Nanobody design against an Xre-like antitoxin protein from Leisingera

An arginine on one of the target's helices meets both the backbone and an acidic side chain of the starting nanobody, at a largely helical site that mixes charged and hydrophobic residues. The target is an antitoxin Xre-like helix-turn-helix domain-containing protein from Leisingera sp., possibly just one domain of it. Every structure and outcome here is a computed prediction, and none comes from an assay.

Target sequence: MTVDEDELRAIMGAVQRLFALWQLTDEQSAVLLGVTEKTWVRFRSGDHDGPIAADIWKRAANLLSIHASLQVLIGKPQCLKWIHRPNSAPMFAGQSALNTMIDGGLPAIERVKEYLQAELAQ

Starting nanobody: QVQLQESGGGLVQAGGSLRLSCTASGRTSRNSLMGWFRQAPGKEREFVATVIGNLELPDYADSVKGRFTISRDNAKNTVYLQMNSLKPEDTAVYYCAALENLEAPSSYSSFYWGQGTQVTVSS

The predicted pose of the binder on its target:
Amino acid sequence: MTVDEDELRAIMGAVQRLFALWQLTDEQSAVLLGVTEKTWVRFRSGDHDGPIAADIWKRAANLLSIHASLQVLIGKPQCLKWIHRPNSAPMFAGQSALNTMIDGGLPAIERVKEYLQAELAQ
Amino acid sequence: QVQLQESGGGLVQAGGSLRLSCTASGRTSRNSLMGWFRQAPGKEREFVATVIGNLELPDYADSVKGRFTISRDNAKNTVYLQMNSLKPEDTAVYYCAALENLEAPSSYSSFYWGQGTQVTVSS
Repeated sequence: MTVDEDELRAIMGAVQRLFALWQLTDEQSAVLLGVTEKTWVRFRSGDHDGPIAADIWKRAANLLSIHASLQVLIGKPQCLKWIHRPNSAPMFAGQSALNTMIDGGLPAIERVKEYLQAELAQ
Repeated sequence: QVQLQESGGGLVQAGGSLRLSCTASGRTSRNSLMGWFRQAPGKEREFVATVIGNLELPDYADSVKGRFTISRDNAKNTVYLQMNSLKPEDTAVYYCAALENLEAPSSYSSFYWGQGTQVTVSS
């Protein structure tokens, strides 16, 4: 058994549950993860085809880190709602964090993660 | 850098229960992924269960859903696997694993692994 397969199973399982908790559509989930909707539906059903692209892995890892940071910063149930709320902070400019990440891809996901980690460090 | 120590394995009759513990020493982050894998003789290691962060994202292999429960006590740096309704097919070495750095992709593994604890379920 390869070590990459274990990491993929663990990470993608966590991502699937996170997206369910965030109540994302399949379309939103696919765009956020950087895959086609067909590929996302396959992942959601447990069908993983070995190692994934580094970009997809980075998106998954950053999204999990965002959730973990939100749990610490604002707790339940607000940590599950925050990504949907319009946010007036300059980087969001009235958009939700979810839409900011969907529009901006991996760079935006990284910026949101860094923003939240900076808030934790204070 | 992270060291994992499993405990709680042993011999149990089919239908019985066991609770595995895995304590992390060294540096762990509050957003680490921790979990359990198992390997039966002559078989590939397989995923059993994971949890991430303080809680909230438990995941299970289909073969153990409804019978096993993963939980985590961050104050003790410990993850638990409660195994109920055990079957002979659950016989394996159970390995604790932790993914310390979610932000750094690995070409192979970012998991830290325990030494394993034997679980034997007799019929």

Residues are numbered sequentially along each chain, without an antibody numbering scheme. All changes are in the nanobody, or binder, whose variable loops are CDR1, CDR2 and CDR3. Each variant is built from and compared with the parent, meaning the best design up to that point.

1. What happens with p.Asp59Pro in CDR2 and p.Phe111Met in CDR3? The variant underperforms in silico by a wide margin. In the parent, binder Asp59 forms salt bridges with target Arg9 and Arg17, while binder Phe111 rests against target Glu7 and Ala10. The variant gives up both a charge and an aromatic ring, and the model cannot place it reliably. Either loss could be responsible.

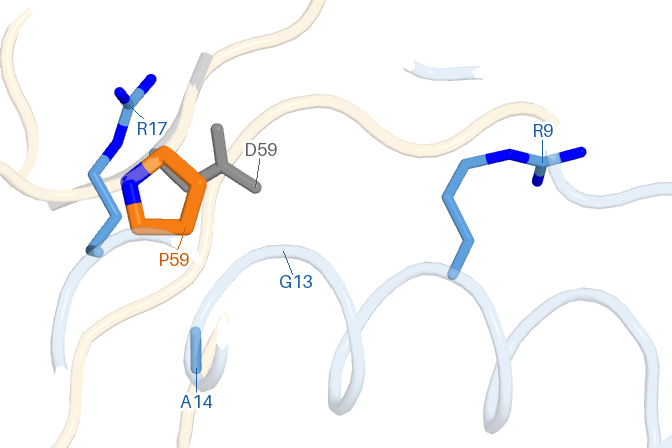
The p.Asp59Pro change near target Arg9, Gly13, Ala14 and Arg17, with the old side chain in gray, the new one in orange and target residues in blue. In every panel, a dashed line is a polar contact in that particular model; the description keeps to bonds found in a majority of the models.

2. How does p.Asp59His fare alongside p.Leu102Trp in CDR3? Together they underperform in silico, leaving the binding arrangement uncertain. Histidine lacks the negative charge that suits the target's arginines. Binder Leu102 only grazes target Trp57, Ala61, Leu64 and Ser65, but whether tryptophan fits there cannot be judged from this pair.

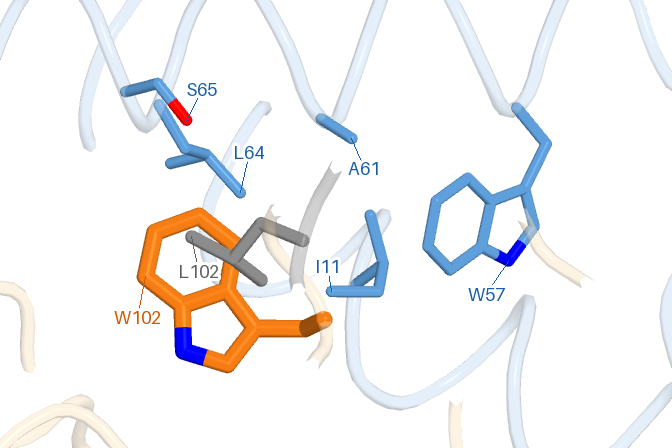
The p.Leu102Trp change beside target Ile11, Trp57, Ala61, Leu64 and Ser65.

3. What comes of p.Asn31Gly in CDR1 with p.Ile52Arg in CDR2? This variant badly underperforms in silico. Binder Asn31 lies against target Ala68 in the parent, and binder Ile52 brushes target Leu64. No dependable complex emerges afterward. Glycine removes a contacting side chain and arginine brings charge toward a hydrophobic residue, so both are plausible causes.

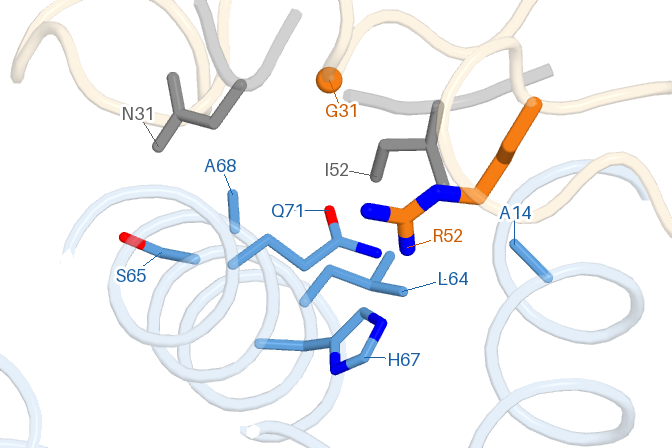
The p.Ile52Arg and p.Asn31Gly changes, shown with target Leu64, His67, Ala68 and Gln71.

4. What is the effect of p.Ser109Gly and p.Phe111Trp, both in CDR3? The pair underperforms heavily in silico. The parent's Ser109 hardly reaches target Glu7, whereas its Phe111 sits against target Glu7 and Ala10. The variant has no trustworthy placement. The larger ring may crowd the helix, or glycine may loosen the loop.

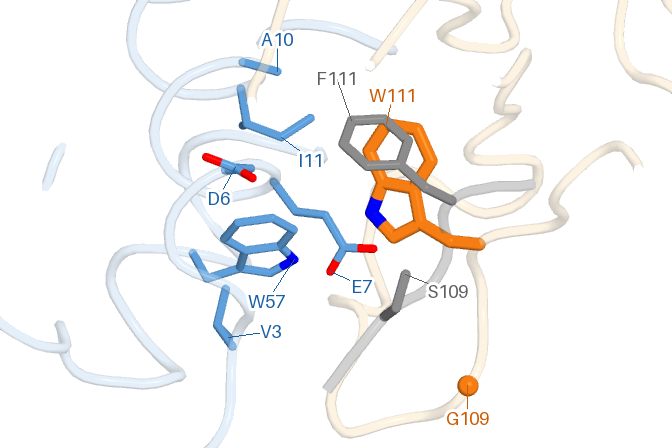
The p.Phe111Trp and p.Ser109Gly changes near target Asp6, Glu7, Ala10 and Ile11.

5. What does p.Asp59Pro do alone? It underperforms in silico, again by a large margin, so this change is sufficient for a loss like that of the first variant. Proline cannot form the salt bridges to target Arg9 and Arg17, and it constrains the backbone. Either effect could explain why the model finds no convincing complex.

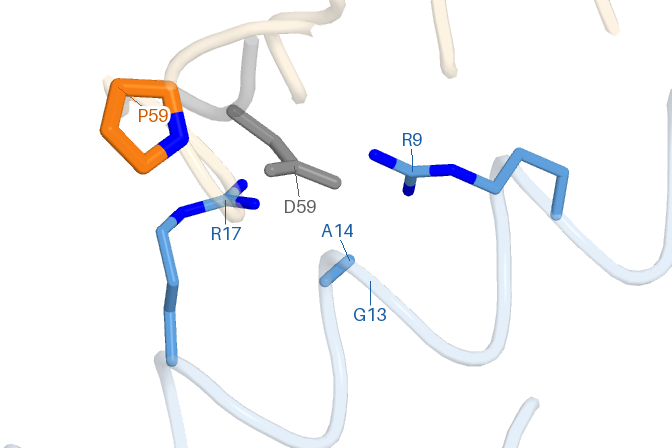
The p.Asp59Pro variant laid onto the parent's pose, with target Arg9, Gly13, Ala14 and Arg17.

6. How do p.Leu57Met in CDR2 and p.Pro105Leu in CDR3 compare with the parent? They outperform it in silico, and both are carried forward. Binder Leu57 makes a backbone hydrogen bond to target Arg17, whereas Met57 nestles against target Arg17, Leu18 and Leu21. Binder Pro105 leans on target Lys58, whereas Leu105 reaches target Ile11, Trp57 and Ala61, with a backbone hydrogen bond to that tryptophan. Although binder Leu99 loses touch with target Ile11, both new side chains cover hydrophobic surface. That probably explains the gain, though their shares are unknown.

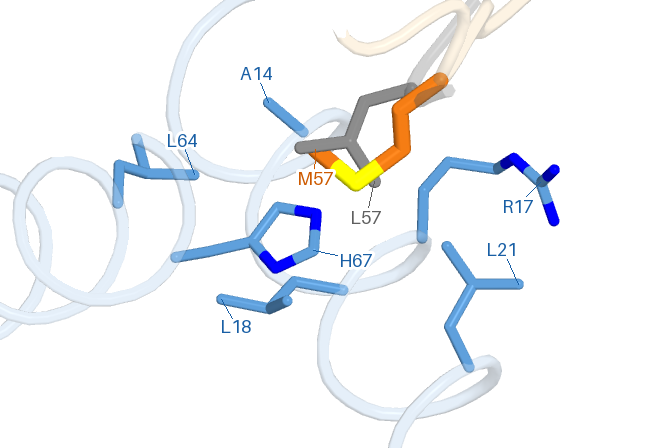
The p.Leu57Met change among target Ala14, Arg17, Leu18 and Leu21.

7. Where do p.Asp59Gly in CDR2 and p.Ser109Ala in CDR3 lead? The result underperforms sharply in silico, and its position on the target is unresolved. In this parent, binder Asp59 pairs with target Arg9 and lies against target Gly13 and Arg17, while binder Ser109 has no persistent contact. Losing the aspartate is the likelier cause, consistent with the earlier replacements, but it is not isolated here.

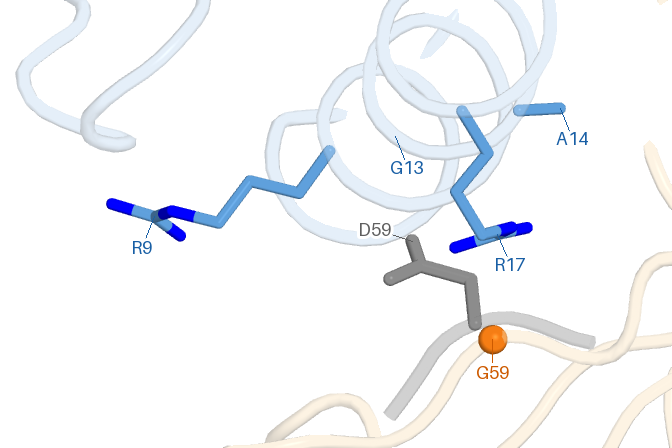
The p.Asp59Gly change facing target Arg9, Gly13, Ala14 and Arg17.

8. Does p.Leu33Met in CDR1 make a difference? It performs about level with the parent in silico and is not retained. Binder Leu33 touches target Ala10, and the longer methionine also reaches target Ile11. Meanwhile, binder Leu105 loses its backbone hydrogen bond to target Trp57, which may offset the added hydrophobic contact.

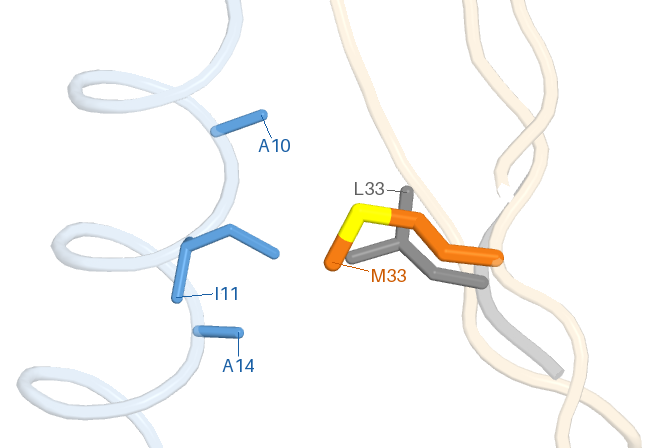
The p.Leu33Met change next to target Ala10, Ile11 and Ala14.

9. What about p.Leu33Ile at the same position? This one underperforms in silico. Isoleucine gives up the contact with target Ala10 and only skims target Ile11, and binder Leu105 again loses its hydrogen bond to target Trp57. Branching next to the backbone may keep isoleucine from reaching the helix as leucine and methionine do.

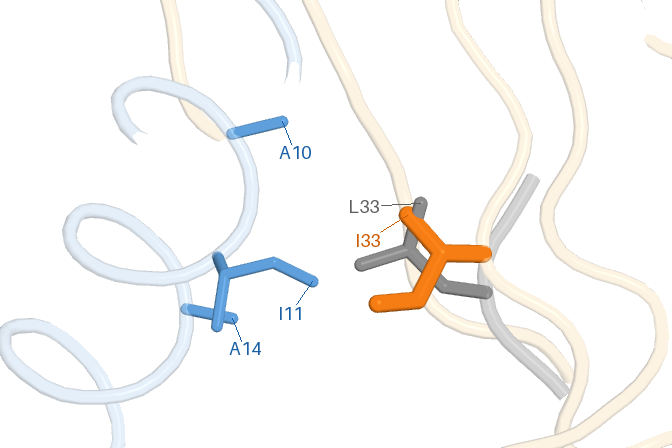
The p.Leu33Ile change next to target Ala10, Ile11 and Ala14.

10. How does CDR2 respond to p.Met57Thr? The variant falls far behind, underperforming the parent in silico. Where methionine lies along target Arg17, Leu18 and Leu21, threonine makes only glancing contact with Arg17 and Leu21. Binder Asp59 gains a salt bridge to target Arg17 but leaves target Gly13, and binder Phe47 leaves target Ala10. A short, polar side chain seems unable to cover this hydrophobic patch.

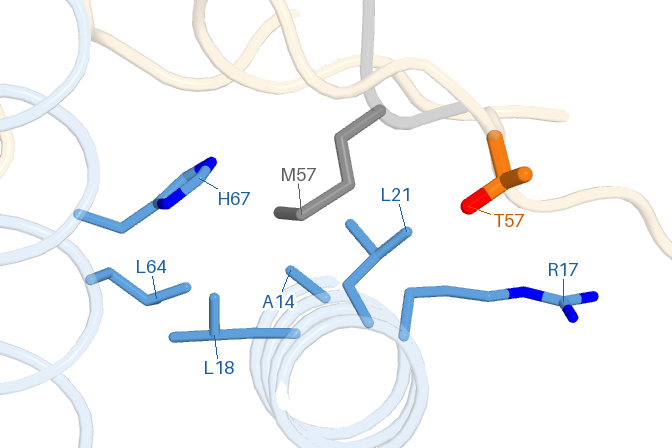
The p.Met57Thr change among target Ala14, Arg17, Leu18 and Leu21.

11. What follows from p.Ser106Glu in CDR3? In silico it underperforms by a long way. Binder Ser106 scarcely meets target Lys58, while the glutamate forms a salt bridge with target Lys113. Elsewhere, binder Phe47 loses target Ala10, and binder Asp59 no longer rests against target Gly13 and Arg17. The new ion pair may pull the nanobody away from more valuable contacts.

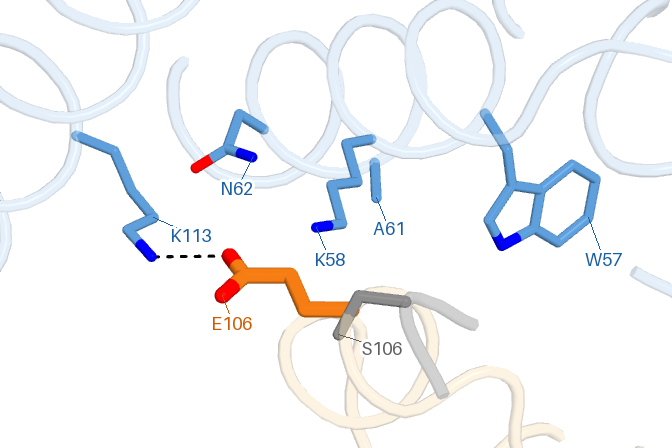
The p.Ser106Glu change with target Trp57, Lys58, Ala61 and Lys113.

12. How does p.Glu103Ser, also in CDR3, turn out? The serine variant underperforms in silico. Binder Glu103 makes a hydrogen bond to target Gln117, whereas serine has only faint contact with target Ser65 and Gln117. Binder Phe47 also slips off target Ala10. Serine can form hydrogen bonds, but it is probably too short to make this one.

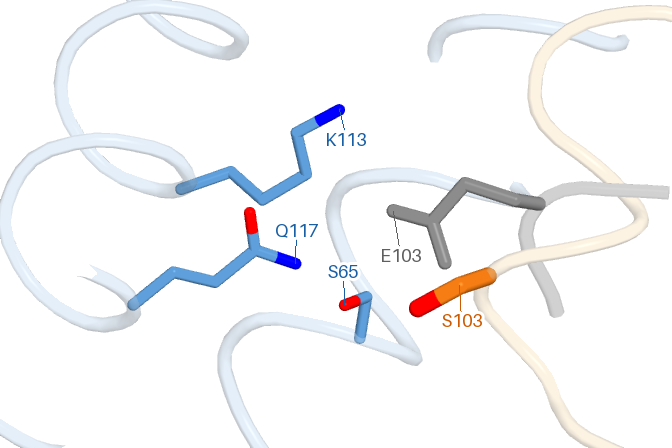
The p.Glu103Ser change near target Ser65, Lys113 and Gln117.

13. What results from p.Leu55His in CDR2 with p.Leu102Phe in CDR3? The combination outperforms in silico and becomes the parent. Binder Leu55 lies against target His67 and Gln71, but histidine keeps no steady contact. At binder position 102, phenylalanine extends leucine's contact with target Leu64 to target Ser65 and Ala68. The binder's framework also engages further: Phe37 meets target Ala10, Trp113 meets target Glu7, and the Tyr60 backbone hydrogen-bonds to target Arg9. In exchange, binder Ile52 leaves target Leu64, binder Asn54 loses its backbone hydrogen bond to target Gln71, and binder Asp59 leaves target Gly13. The broader ring and the shifted fit may both help, but neither change is tested alone.

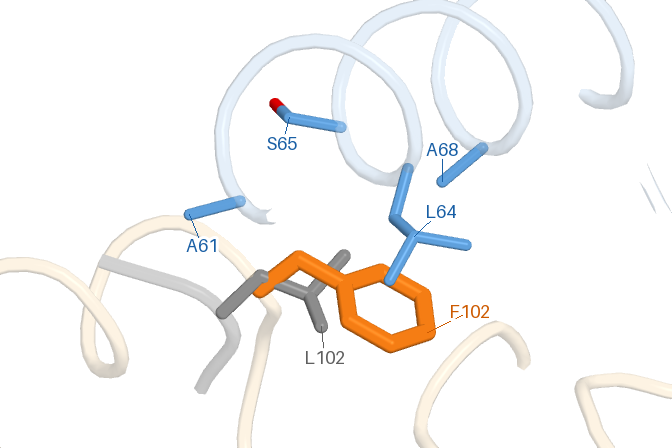
The p.Leu102Phe change beside target Ala61, Leu64, Ser65 and Ala68.

14. What do p.Leu33Gln in CDR1 and p.Glu56Arg in CDR2 bring? They underperform severely in silico, with no reliable docking. The parent's Leu33 lightly touches target Ile11, and its Glu56 lightly touches target Lys76. Such weak contacts explain little, though a polar group beside isoleucine or a positive charge beside lysine could be unfavorable.

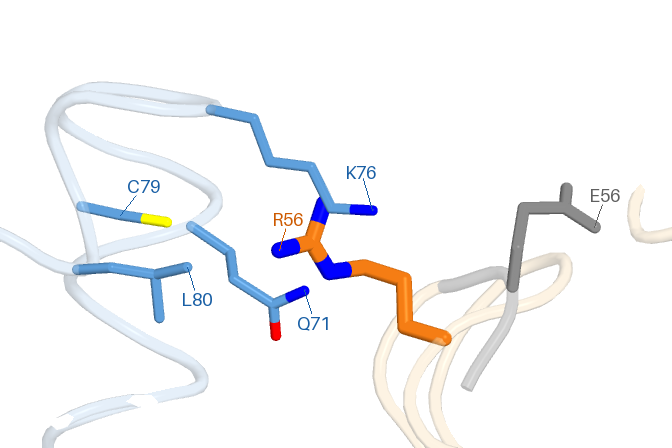
The p.Glu56Arg change laid onto the parent's pose, with target Gln71, Lys76, Cys79 and Leu80.

15. What does p.Pro58Ile do in CDR2? It outperforms in silico and is kept. Proline and isoleucine both make a backbone hydrogen bond to target Arg17, so the residue's own contacts do not explain the gain. Its neighbor, binder Met57, now also reaches target Ala14. Removing the proline ring may let the loop settle closer to the helix.

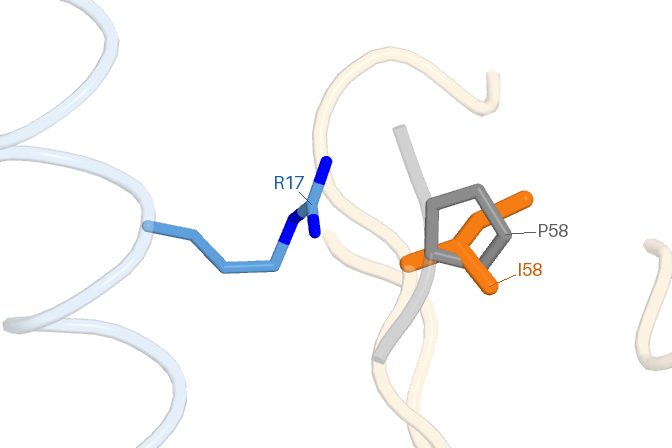
The p.Pro58Ile change beside target Arg17.

16. How is p.Phe111Tyr in CDR3 received? Tyrosine underperforms dramatically in silico. The parent's Phe111 fits against target Glu7 and Ile11, but with an added hydroxyl the model cannot settle on a complex. The site may lack room for the group or a partner for it. A close fit would also agree with the losses of the variants carrying methionine or tryptophan here, although those have second changes.

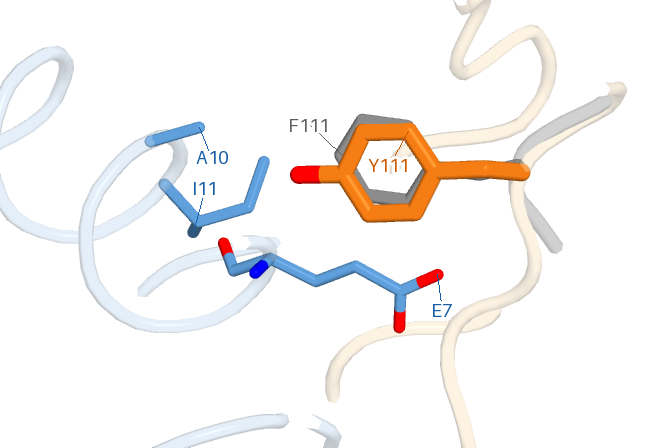
The p.Phe111Tyr variant laid onto the parent's pose, with target Glu7, Ala10 and Ile11.

17. How do p.Ile58Thr in CDR2 and p.Leu105Phe in CDR3 work together? The pair underperforms the parent in silico. Threonine loses isoleucine's backbone hydrogen bond to target Arg17. Phenylalanine keeps leucine's contacts with target Ile11 and Trp57, but not its backbone hydrogen bond to Trp57. Binder Arg45 also loses a salt bridge to target Glu7. New contacts appear, from the binder's Glu56 backbone to target Arg17, binder Asp59 to target Gly13 and binder Leu99 to target Ile11, but apparently they do not compensate. Neither change can be singled out.

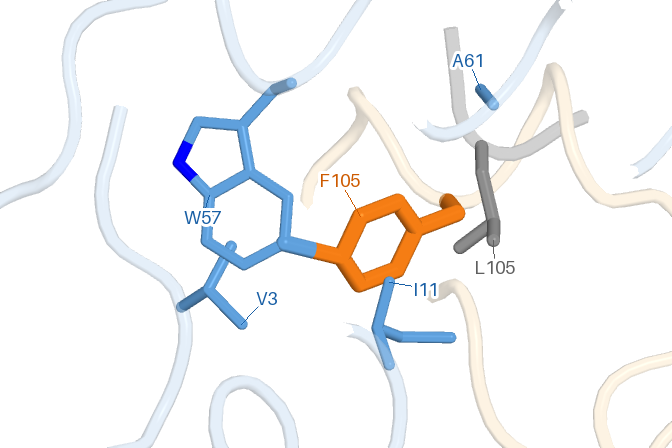
The p.Leu105Phe change among target Val3, Ile11, Trp57 and Ala61.

18. What happens with p.Glu56Tyr in CDR2 and p.Leu105Trp in CDR3? In silico, the variant underperforms by a large margin. Binder Glu56 hydrogen-bonds to target Gln71 and rests on target Lys76, whereas tyrosine spreads across target Leu21, His67, Gln71, Lys76 and Leu80 and hydrogen-bonds to His67. Tryptophan keeps contact with target Ile11 and Trp57 and adds Ala61, but lacks leucine's backbone hydrogen bond. Binder Tyr60 loses its own to target Arg9. The wider contact does not account for the outcome, though the bulky rings may displace useful polar interactions.

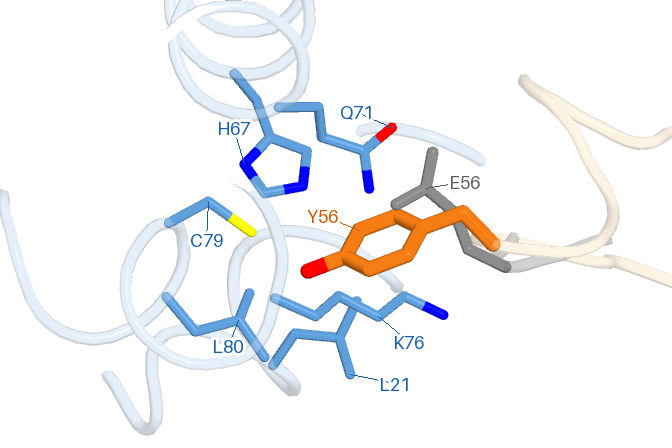
The p.Glu56Tyr change with target Leu21, His67, Gln71, Lys76 and Leu80.

The best design overall is variant 15, which carries p.Leu55His, p.Leu57Met, p.Pro58Ile, p.Leu102Phe and p.Pro105Leu. It far outperforms the starting nanobody in silico, and its interface is predicted with confidence.

Final nanobody: QVQLQESGGGLVQAGGSLRLSCTASGRTSRNSLMGWFRQAPGKEREFVATVIGNHEMIDYADSVKGRFTISRDNAKNTVYLQMNSLKPEDTAVYYCAALENFEALSSYSSFYWGQGTQVTVSS

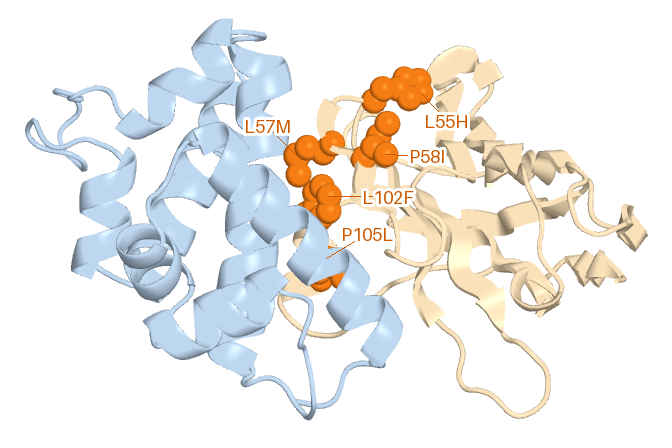
The whole final complex, with the target in pale blue, the binder in pale orange and side chains that differ from the start as orange spheres.

What, then, does this target want from a binder? Along the helix bearing target Arg9 and Arg17, the predictions favor aspartate at binder position 59 and a long hydrophobic side chain at 57, where methionine covers target Ala14, Leu18 and Leu21. They prefer isoleucine to proline at binder position 58, with the backbone still bonded to target Arg17. Binder Phe111 fits against target Glu7 and Ile11. The framework contributes too, with binder Arg45 pairing with target Asp4, Asp6 and Glu7, and binder Phe37 and Phe47 covering target Ala10.

Elsewhere in CDR3, the favored design has Leu105 against target Ile11 and Trp57, and Phe102 against target Leu64 and Ser65, though each arrives with a second change. Binder Glu103 supplies the length and charge to reach target Gln117 and Lys113.

The predictions argue against proline at binder position 59, threonine at 57, isoleucine at 33, serine at 103, glutamate at 106 and tyrosine at 111. Less conclusively, they disfavor other replacements of binder Asp59, replacements of binder Glu56 and aromatic rings at 105. They favor hydrophobic coverage that preserves the surrounding polar contacts, since an extra salt bridge or a larger ring can accompany a weaker predicted binder.